# Nanobody edits against a ribonuclease P protein

The target was the ribonuclease P protein component from Planctomycetota: MNAQNEEHSPLAETPRLTFPPHFRIRSSLDFERIYAQKARFSDPVMLIFAAPNDLPHPRIGLSVSRRHGNSVKRHRLRRLLREAFRLEQHHLPVGIDFILIPGRETATATQADYRRSLVKLAQRAAERWR

The starting nanobody (VHH) was: QVQLQESGGGLVQPGGSLRLSCAASGSINSNTYVGWYRQAPGKQREPVAISYSGGITEYAEPVKGRFTISRDNAQNKVYLQMNSLKPEDTAVYYCWLAIRFGRRISWGQGTQVTVSS

A model of the two together, with the target as the first chain:
């Protein structure tokens, strides 16, 4: 039992740095719903579309198309986006679904750039519905 | 930053009842999700009950009909009434809180519930 220190609870001591399947958007209906919200936020690193959800956590979907490069480059981009979410998930707003799309600066952007961009753009999205 | 403190855990016989309380240091309002998770030894943490920002509640299947989540927003408290307790309910129970469209999720430190004859 760990009742003496809130900062050291099992749930708070180490953020979960995993990507649980239920945090992932896979349904085309969900993608369509999110795009239909027309809530778009971007910078040179990435573009996101956002829509409210009823969950106490964010979810993400990835949209990496042939315009972003060959299959090797697309796999790398998906990895960078997934890792940015995995590493930053506890800093993202709850109650929002995001679609993550690579931006124009894919050749020079680092993992840290993707992480900063995701957090900043997600915060802008949250302001839309506060 | 909201801080959470659970209480009310303990040892109880099968079929018994316990009421868990969770005191929040900050406001619980219409934009606040509150809930309870539990973690049994050697098992994954699992959700138990959620009180959504709109007041709708949801329960995990194993506890439906036996557990009731409630909240008192005026006093910044969340409760879990646990009836008809079974040995399978033995776990550490954690209160949690999230603010819709906010970046923060608060968790409590947990309270042990043991159901044993």
């Amino acid at each position: 039992m760990n009742a003496q220190n809130e900062e050291h609870s099992p749930l708070a001591e180490t953020p979960r740095l995993t990507f649980p399947p239920h945090f992932r958007i896979r349904s085309s209906l969900d993608f369509e719903r999110i795009y239909a919200q027309k809530a778009r936020f971007s910078d040179p690193v990435m573009l996101i579309f956002a829509a409210p959800n009823d969950l106490p956590h964010p979810r993400i979907g990835l949209s990496v198309s042939r315009r972003h490069g060959n299959s090797v480059k697309r796999h790398r981009l998906r990895r960078l986006l997934r890792e940015a979410f995995r590493l930053e998930q506890h800093h993202l707003p709850v109650g929002i679904d995001f679609i993550l799309i690579p931006g124009r600066e894919t050749a020079t952007a680092t993992q840290a750039d993707y992480r900063r961009s995701l957090v900043k753009l997600a915060q802008r999205a949250a302001e839309r519905w506060r | 930053q909201v801080q959470l403190q659970e209480s009310g855990g303990g040892l109880v016989q099968p079929g018994g009842s316990l009421r868990l309380s969770c005191a929040a240091s900050g406001s619980i309002n219409s934009n606040t999700y509150v809930g309870w998770y539990r973690q049994a030894p050697g098992k994954q943490r699992e959700p138990v009950a959620i009180s959504y920002s709109g007041g709708i509640t949801e329960y995990a299947e194993p506890v439906k009909g036996r557990f009731t989540i409630s909240r008192d927003n005026a006093q910044n408290k969340v409760y879990l009434q646990m009836n008809s307790l079974k040995p399978e309910d033995t776990a550490v129970y954690y209160c949690w809180l999230a603010i819709r469209f906010g970046r923060r999720i608060s968790w409590g430190q947990g309270t042990q519930v043991t159901v044993s004859s």

At the start, the nanobody's CDR3 lay along the target's H91–I96 stretch and reached W129 and R130. CDR1 and CDR3 together covered the target's P52–P56 segment, while framework residues touched its P10 and L11. Numbering runs sequentially along each chain and follows no antibody scheme.

All structures and effects described here came from computation, not experiment. Each variant was built on and compared with the template, meaning the best design up to that point.

## R103V

The binder's R103, in CDR3, packed against the target's H91 and L92. Put simply, R103V was predicted to leave the binder sticking about as tightly as before, and the template was kept. Valine touched the target's H91 and P93, the pose shifted, and the binder's R100 lost its salt bridge to target D54. A positive charge at 103 therefore seemed dispensable.

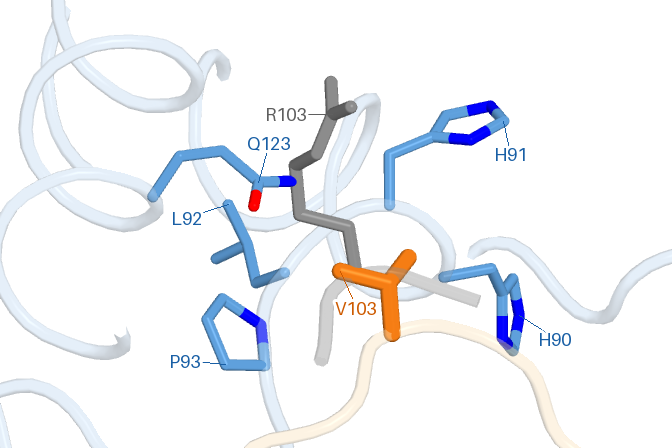
R103V beside the target's H91, L92 and P93, with the old side chain in gray, the new one in orange and target residues in blue. Only one of the repeated predictions is pictured each time, with dashes for its possible hydrogen bonds; the text counts only contacts that most of the models share.

## I99N and F101W

In CDR3, I99 only grazed the target's V94. F101 packed among the target's P52, G95, I96 and W129, and its backbone hydrogen-bonded to V94 and R130. The variant was predicted to lose much of its affinity. It had no reliable pose. Tryptophan may have been too large for the pocket, or asparagine may have unsettled the loop.

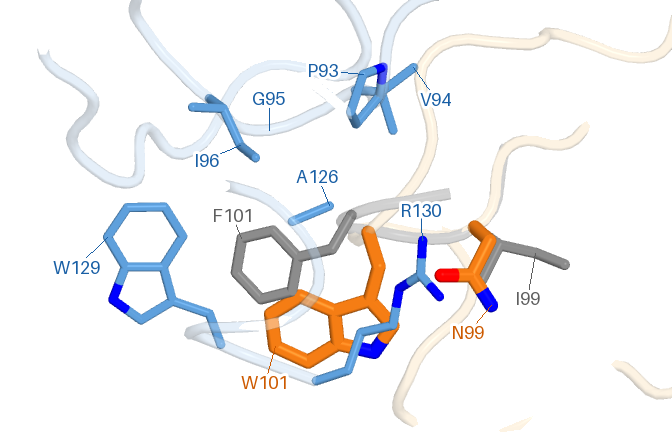
I99N and F101W laid onto the template's pose, near the target's V94, I96 and W129.

## A98G and F101E

The binder's A98 rested against the target's V94, and F101 occupied the pocket by I96 and W129. With A98G and F101E in place, the modelled binder fell far short of the template. No dependable binding arrangement emerged. Glutamate would put a charge in a largely nonpolar pocket, while glycine would remove a contact and loosen CDR3. Either could explain the loss.

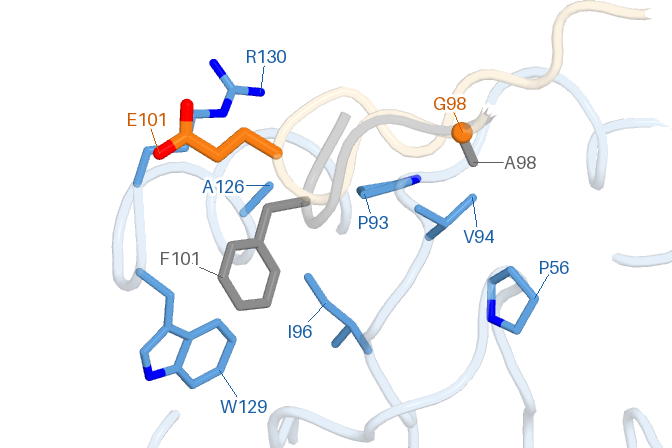
A98G and F101E overlaid on the template's pose, with the target's V94, I96 and W129.

## Y33D and R103Q

Y33, in CDR1, lay against the target's D54, L55 and P56, while R103 met its H91 and L92. The prediction for this pair was a much worse binder. Its placement on the target was uncertain. Aspartate would replace a broad ring with a negative charge near the target's D54, a plausible problem, though the glutamine may also have contributed.

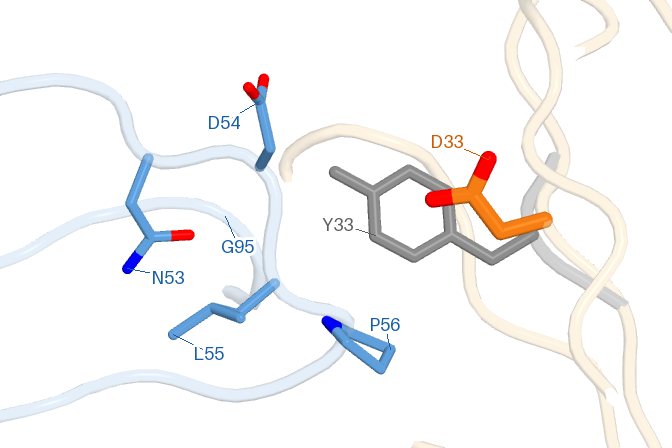
Y33D superimposed on the template's pose, beside the target's D54, L55 and P56.

## Y33T

This edit changed only the binder's Y33, the ring covering target D54–P56. In short, Y33T was predicted to make the binder stick far less tightly. Again no pose could be trusted. Threonine is short and branched, and probably could not replace the flat surface that the ring offered to the target's L55 and P56.

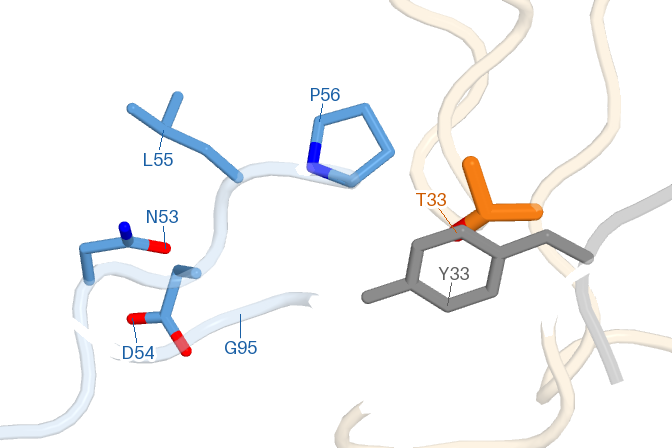
Y33T next to the target's D54, L55 and P56.

## A98Y and F101L

The binder's A98 touched the target's V94, and F101 sat against its P52, G95, I96 and W129. This variant was expected to give up a great deal of affinity. The model found no convincing pose. Tyrosine may have crowded a space suited to alanine, and leucine may have underfilled the pocket.

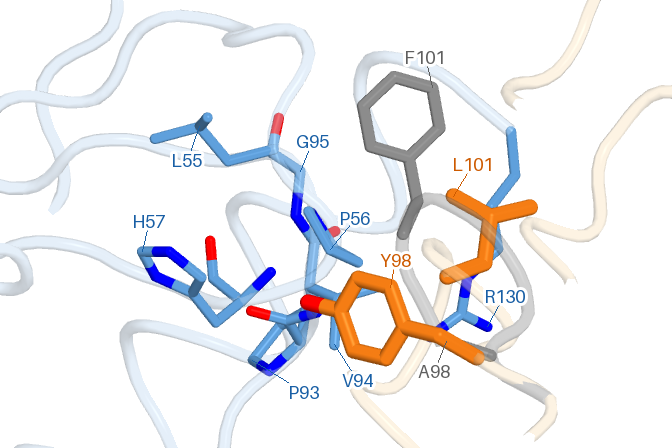
A98Y and F101L placed on the template's pose, near the target's P56, V94 and G95.

## A98G and G102S

Both binder residues met the target's V94, A98 through packing and G102 through a hydrogen bond between backbones. With both edits in place, the binder appeared in the model to underperform the template badly. Its binding position was unresolved. Losing alanine's methyl group could have weakened the support for CDR3, but serine's part could not be separated out.

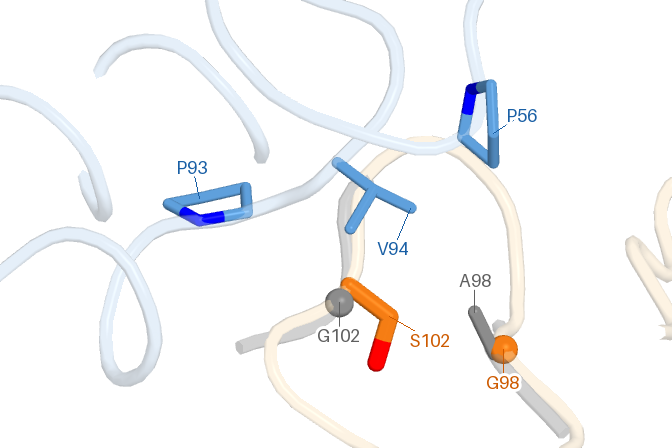
A98G and G102S with the target's P56, P93 and V94.

## Y33F

This edit removed just the hydroxyl from the binder's Y33, which packed on the target's D54, L55 and P56. The computed verdict on Y33F was a much better binder, and it became the template.

Phenylalanine kept all three contacts, but the pose shifted. The binder's P47 and I50 now packed against the target's F19, and its S53 hydrogen-bonded to target D54. Set beside Y33T, this suggested that the ring was the useful part of tyrosine. Dropping the hydroxyl may have let the nanobody settle more closely, although the local contacts did not show how.

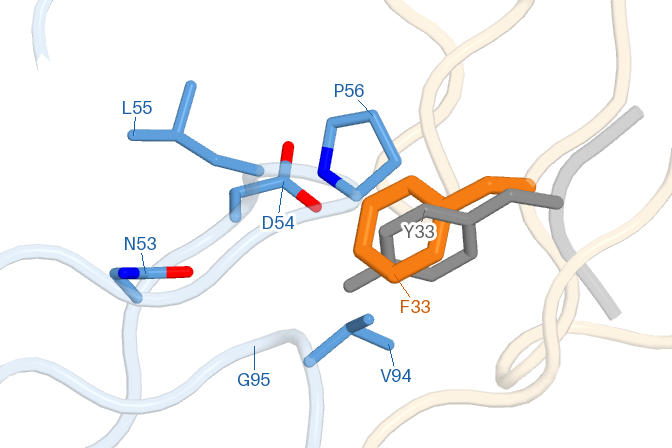
Y33F against the target's D54, L55 and P56.

## F33L and G54V

The binder's F33 covered target D54–P56, and the backbone of its G54, in CDR2, hydrogen-bonded to the target's D54. Put simply, these edits were predicted to loosen the binder's hold greatly. No credible pose remained. Leucine is nonpolar but lacks a flat ring, and valine may have distorted the CDR2 turn, so neither could be blamed alone.

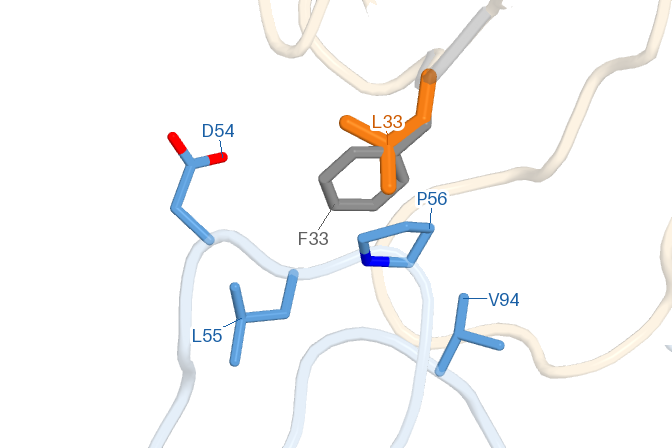
F33L laid onto the template's pose, by the target's D54, L55 and P56.

## Y52K and R100F

Y52, in CDR2, packed on the target's P56, and R100, in CDR3, hydrogen-bonded to the backbone of target N53. The variant was predicted to lose affinity heavily. It could not be placed with confidence. Lysine would give up the favorable packing of a ring against proline, and phenylalanine's side chain cannot donate a hydrogen bond as arginine's does.

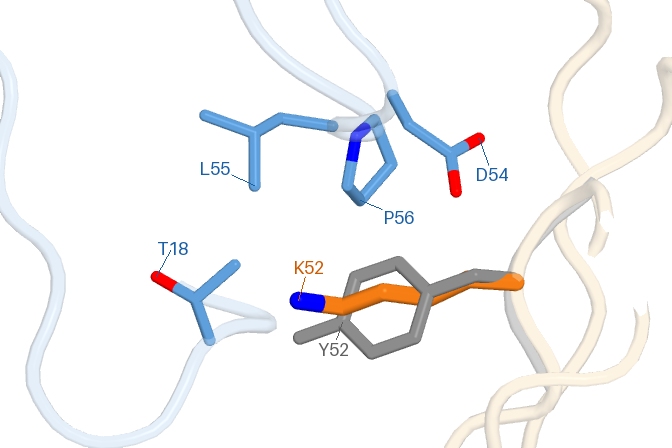
Y52K overlaid on the template's pose, near the target's D54, L55 and P56.

## G54K and E58I

In CDR2, G54 made its backbone hydrogen bond to the target's D54, and E58 lay against target F19. With G54K and E58I in place, predicted binding dropped far below the template's.

Lysine scarcely reached the target's D54 despite their opposite charges, and isoleucine made no stable contact. The pose moved, taking the binder's Y37 off target P15 and its P47 and I50 off F19. One or both edits probably disturbed how this face of the nanobody sat.

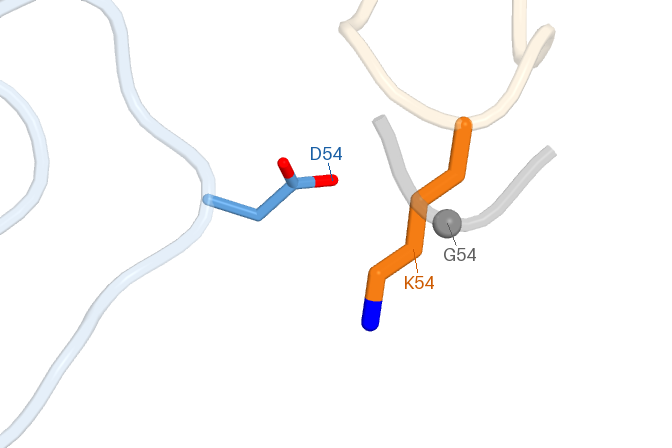
G54K and the target's D54.

## I50Q and S53D

Also in CDR2, I50 packed on the target's L17, T18 and F19, and S53 hydrogen-bonded to its D54. The model marked this pair as a far weaker binder.

Glutamine only brushed the target's P56, and aspartate had no lasting contact. In the shifted pose, the binder's P47 and E58 left target F19, and its W96 left L17. Glutamine probably suited that nonpolar patch poorly, while aspartate may have been repelled by the target's D54.

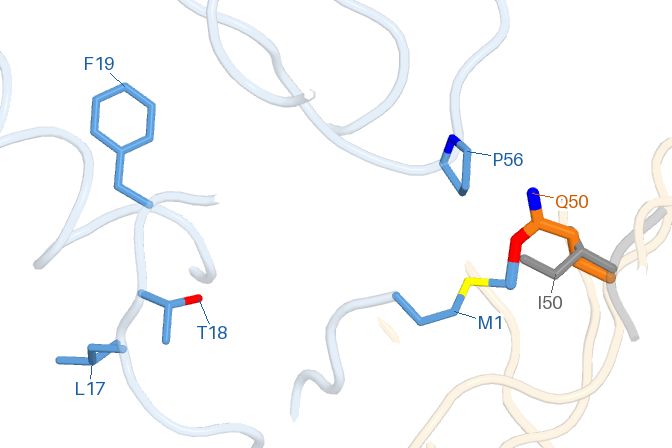
I50Q with the target's L17, T18, F19 and P56.

## G102R and R103V

At the CDR3 tip, G102 shared a backbone hydrogen bond with the target's V94, and R103 now packed on target H91 and P93. In short, the two edits were predicted to make the binder stick more tightly, and both were carried into the new template.

R102 kept the backbone bond and packed against the target's R130, despite their like charges. V103 covered target H91, L92 and P93, and the binder's W107 gained contact with target L17. The added packing may have outweighed the repulsion. R103V alone had been neutral, but on an earlier template, so the gain could not be assigned to G102R alone.

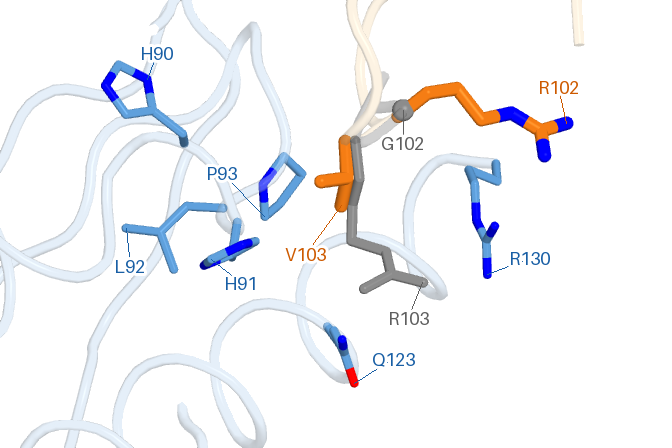
G102R and R103V near the target's H91, L92, P93 and R130.

## V103G

The binder's V103 lay across the target's H91, L92 and P93. The V103G variant was expected to lose much of the template's affinity.

Glycine made only glancing contact with the target's H90, L92 and P93. The binder's W107 picked up target L11, but R45 lost target P15, and I50 and A60 lost F19. Since arginine and valine had both served here, the position seemed to need a side chain that could pack. Glycine's flexibility may have added to the cost.

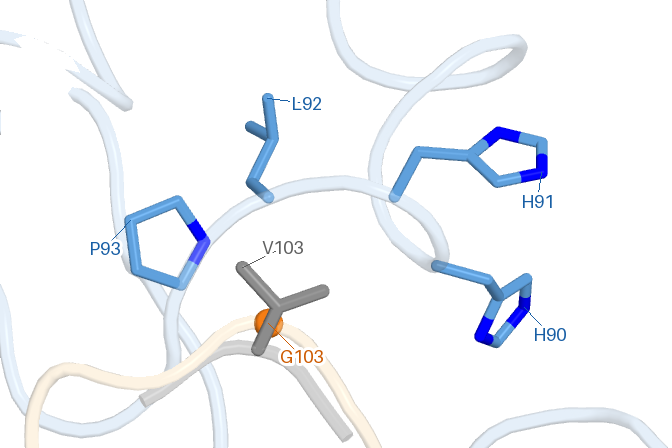
V103G beside the target's H90, H91, L92 and P93.

## I50Q and F101M

The binder's I50 packed on the target's T18 and F19, and F101 on its P52, I96 and W129. With I50Q and F101M in place, the modelled binder trailed the template by a wide margin.

Methionine kept those pocket contacts and the backbone bond to target V94, adding packing on A126 and a backbone bond to R130. Glutamine again barely reached target P56, and as the pose shifted, the binder's P47, E58 and A60 all lost F19. The resemblance to the earlier I50Q variant pointed toward glutamine, though it was never tested alone.

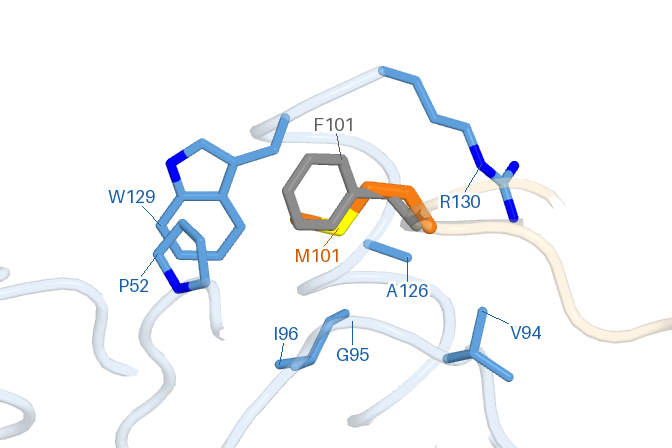
F101M among the target's P52, I96, A126 and W129.

## F101L

The binder's F101 filled the pocket formed by the target's P52, I96 and W129, with its backbone bonded to V94. The prediction for F101L was a worse binder, by a clear but not drastic margin.

Leucine kept the backbone bond and packed on the target's I96, W129 and R130, but no longer reached P52. Elsewhere, the binder's Y52 gained contact with target L55. The smaller side chain probably filled the pocket less completely than the ring.

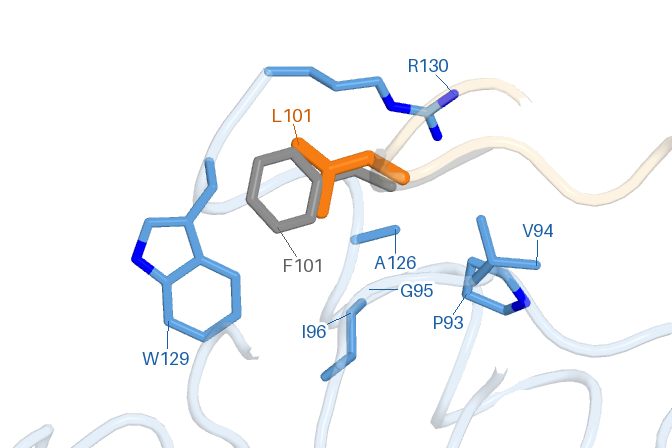
F101L near the target's V94, I96, W129 and R130.

## The best design

The best design carried Y33F, G102R and R103V. It was predicted to bind far better than the starting nanobody, with a confidently modelled interface.

Its sequence was: QVQLQESGGGLVQPGGSLRLSCAASGSINSNTFVGWYRQAPGKQREPVAISYSGGITEYAEPVKGRFTISRDNAQNKVYLQMNSLKPEDTAVYYCWLAIRFRVRISWGQGTQVTVSS

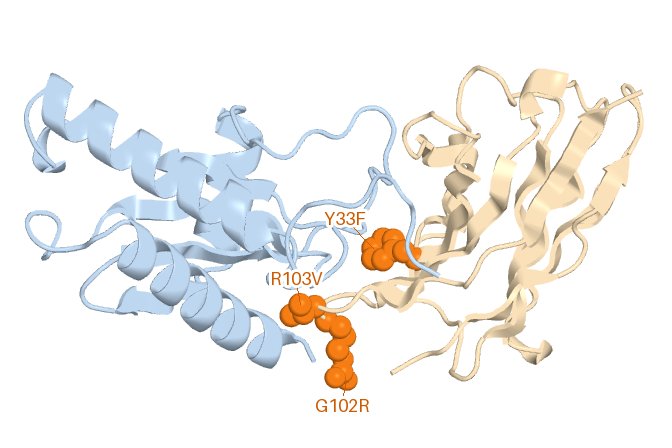
The whole final complex, with the target in pale blue, the binder in pale orange, and the Y33F, G102R and R103V side chains as orange spheres.

## What this target wants

The predictions favored an aromatic ring at binder position 33 over the target's D54–P56, preferably phenylalanine. They also preferred phenylalanine to leucine at 101, in the pocket of target P52, I96 and W129. The backbones of binder residues 101 and 102 paired with the target's V94. Position 102 accepted arginine, and 103 needed a side chain, such as valine, to cover target H91–P93.

A second patch centered on the target's F19, held by the binder's P47, I50, E58 and A60, with W96, I105 and W107 on nearby target L17. Every variant that lost contacts with F19 was predicted to bind far more weakly, which argued for keeping 50 nonpolar. Around target N53–P56, the binder's Y52, S53 and R100 supplied packing and hydrogen bonds.

The clearest things to avoid, as modelled, were losing the ring at 33, shrinking 101 and placing glycine at 103. Evidence from paired edits was less certain, but it also weighed against charge at 101, aspartate near the target's D54, and replacing the binder's small A98 or G54.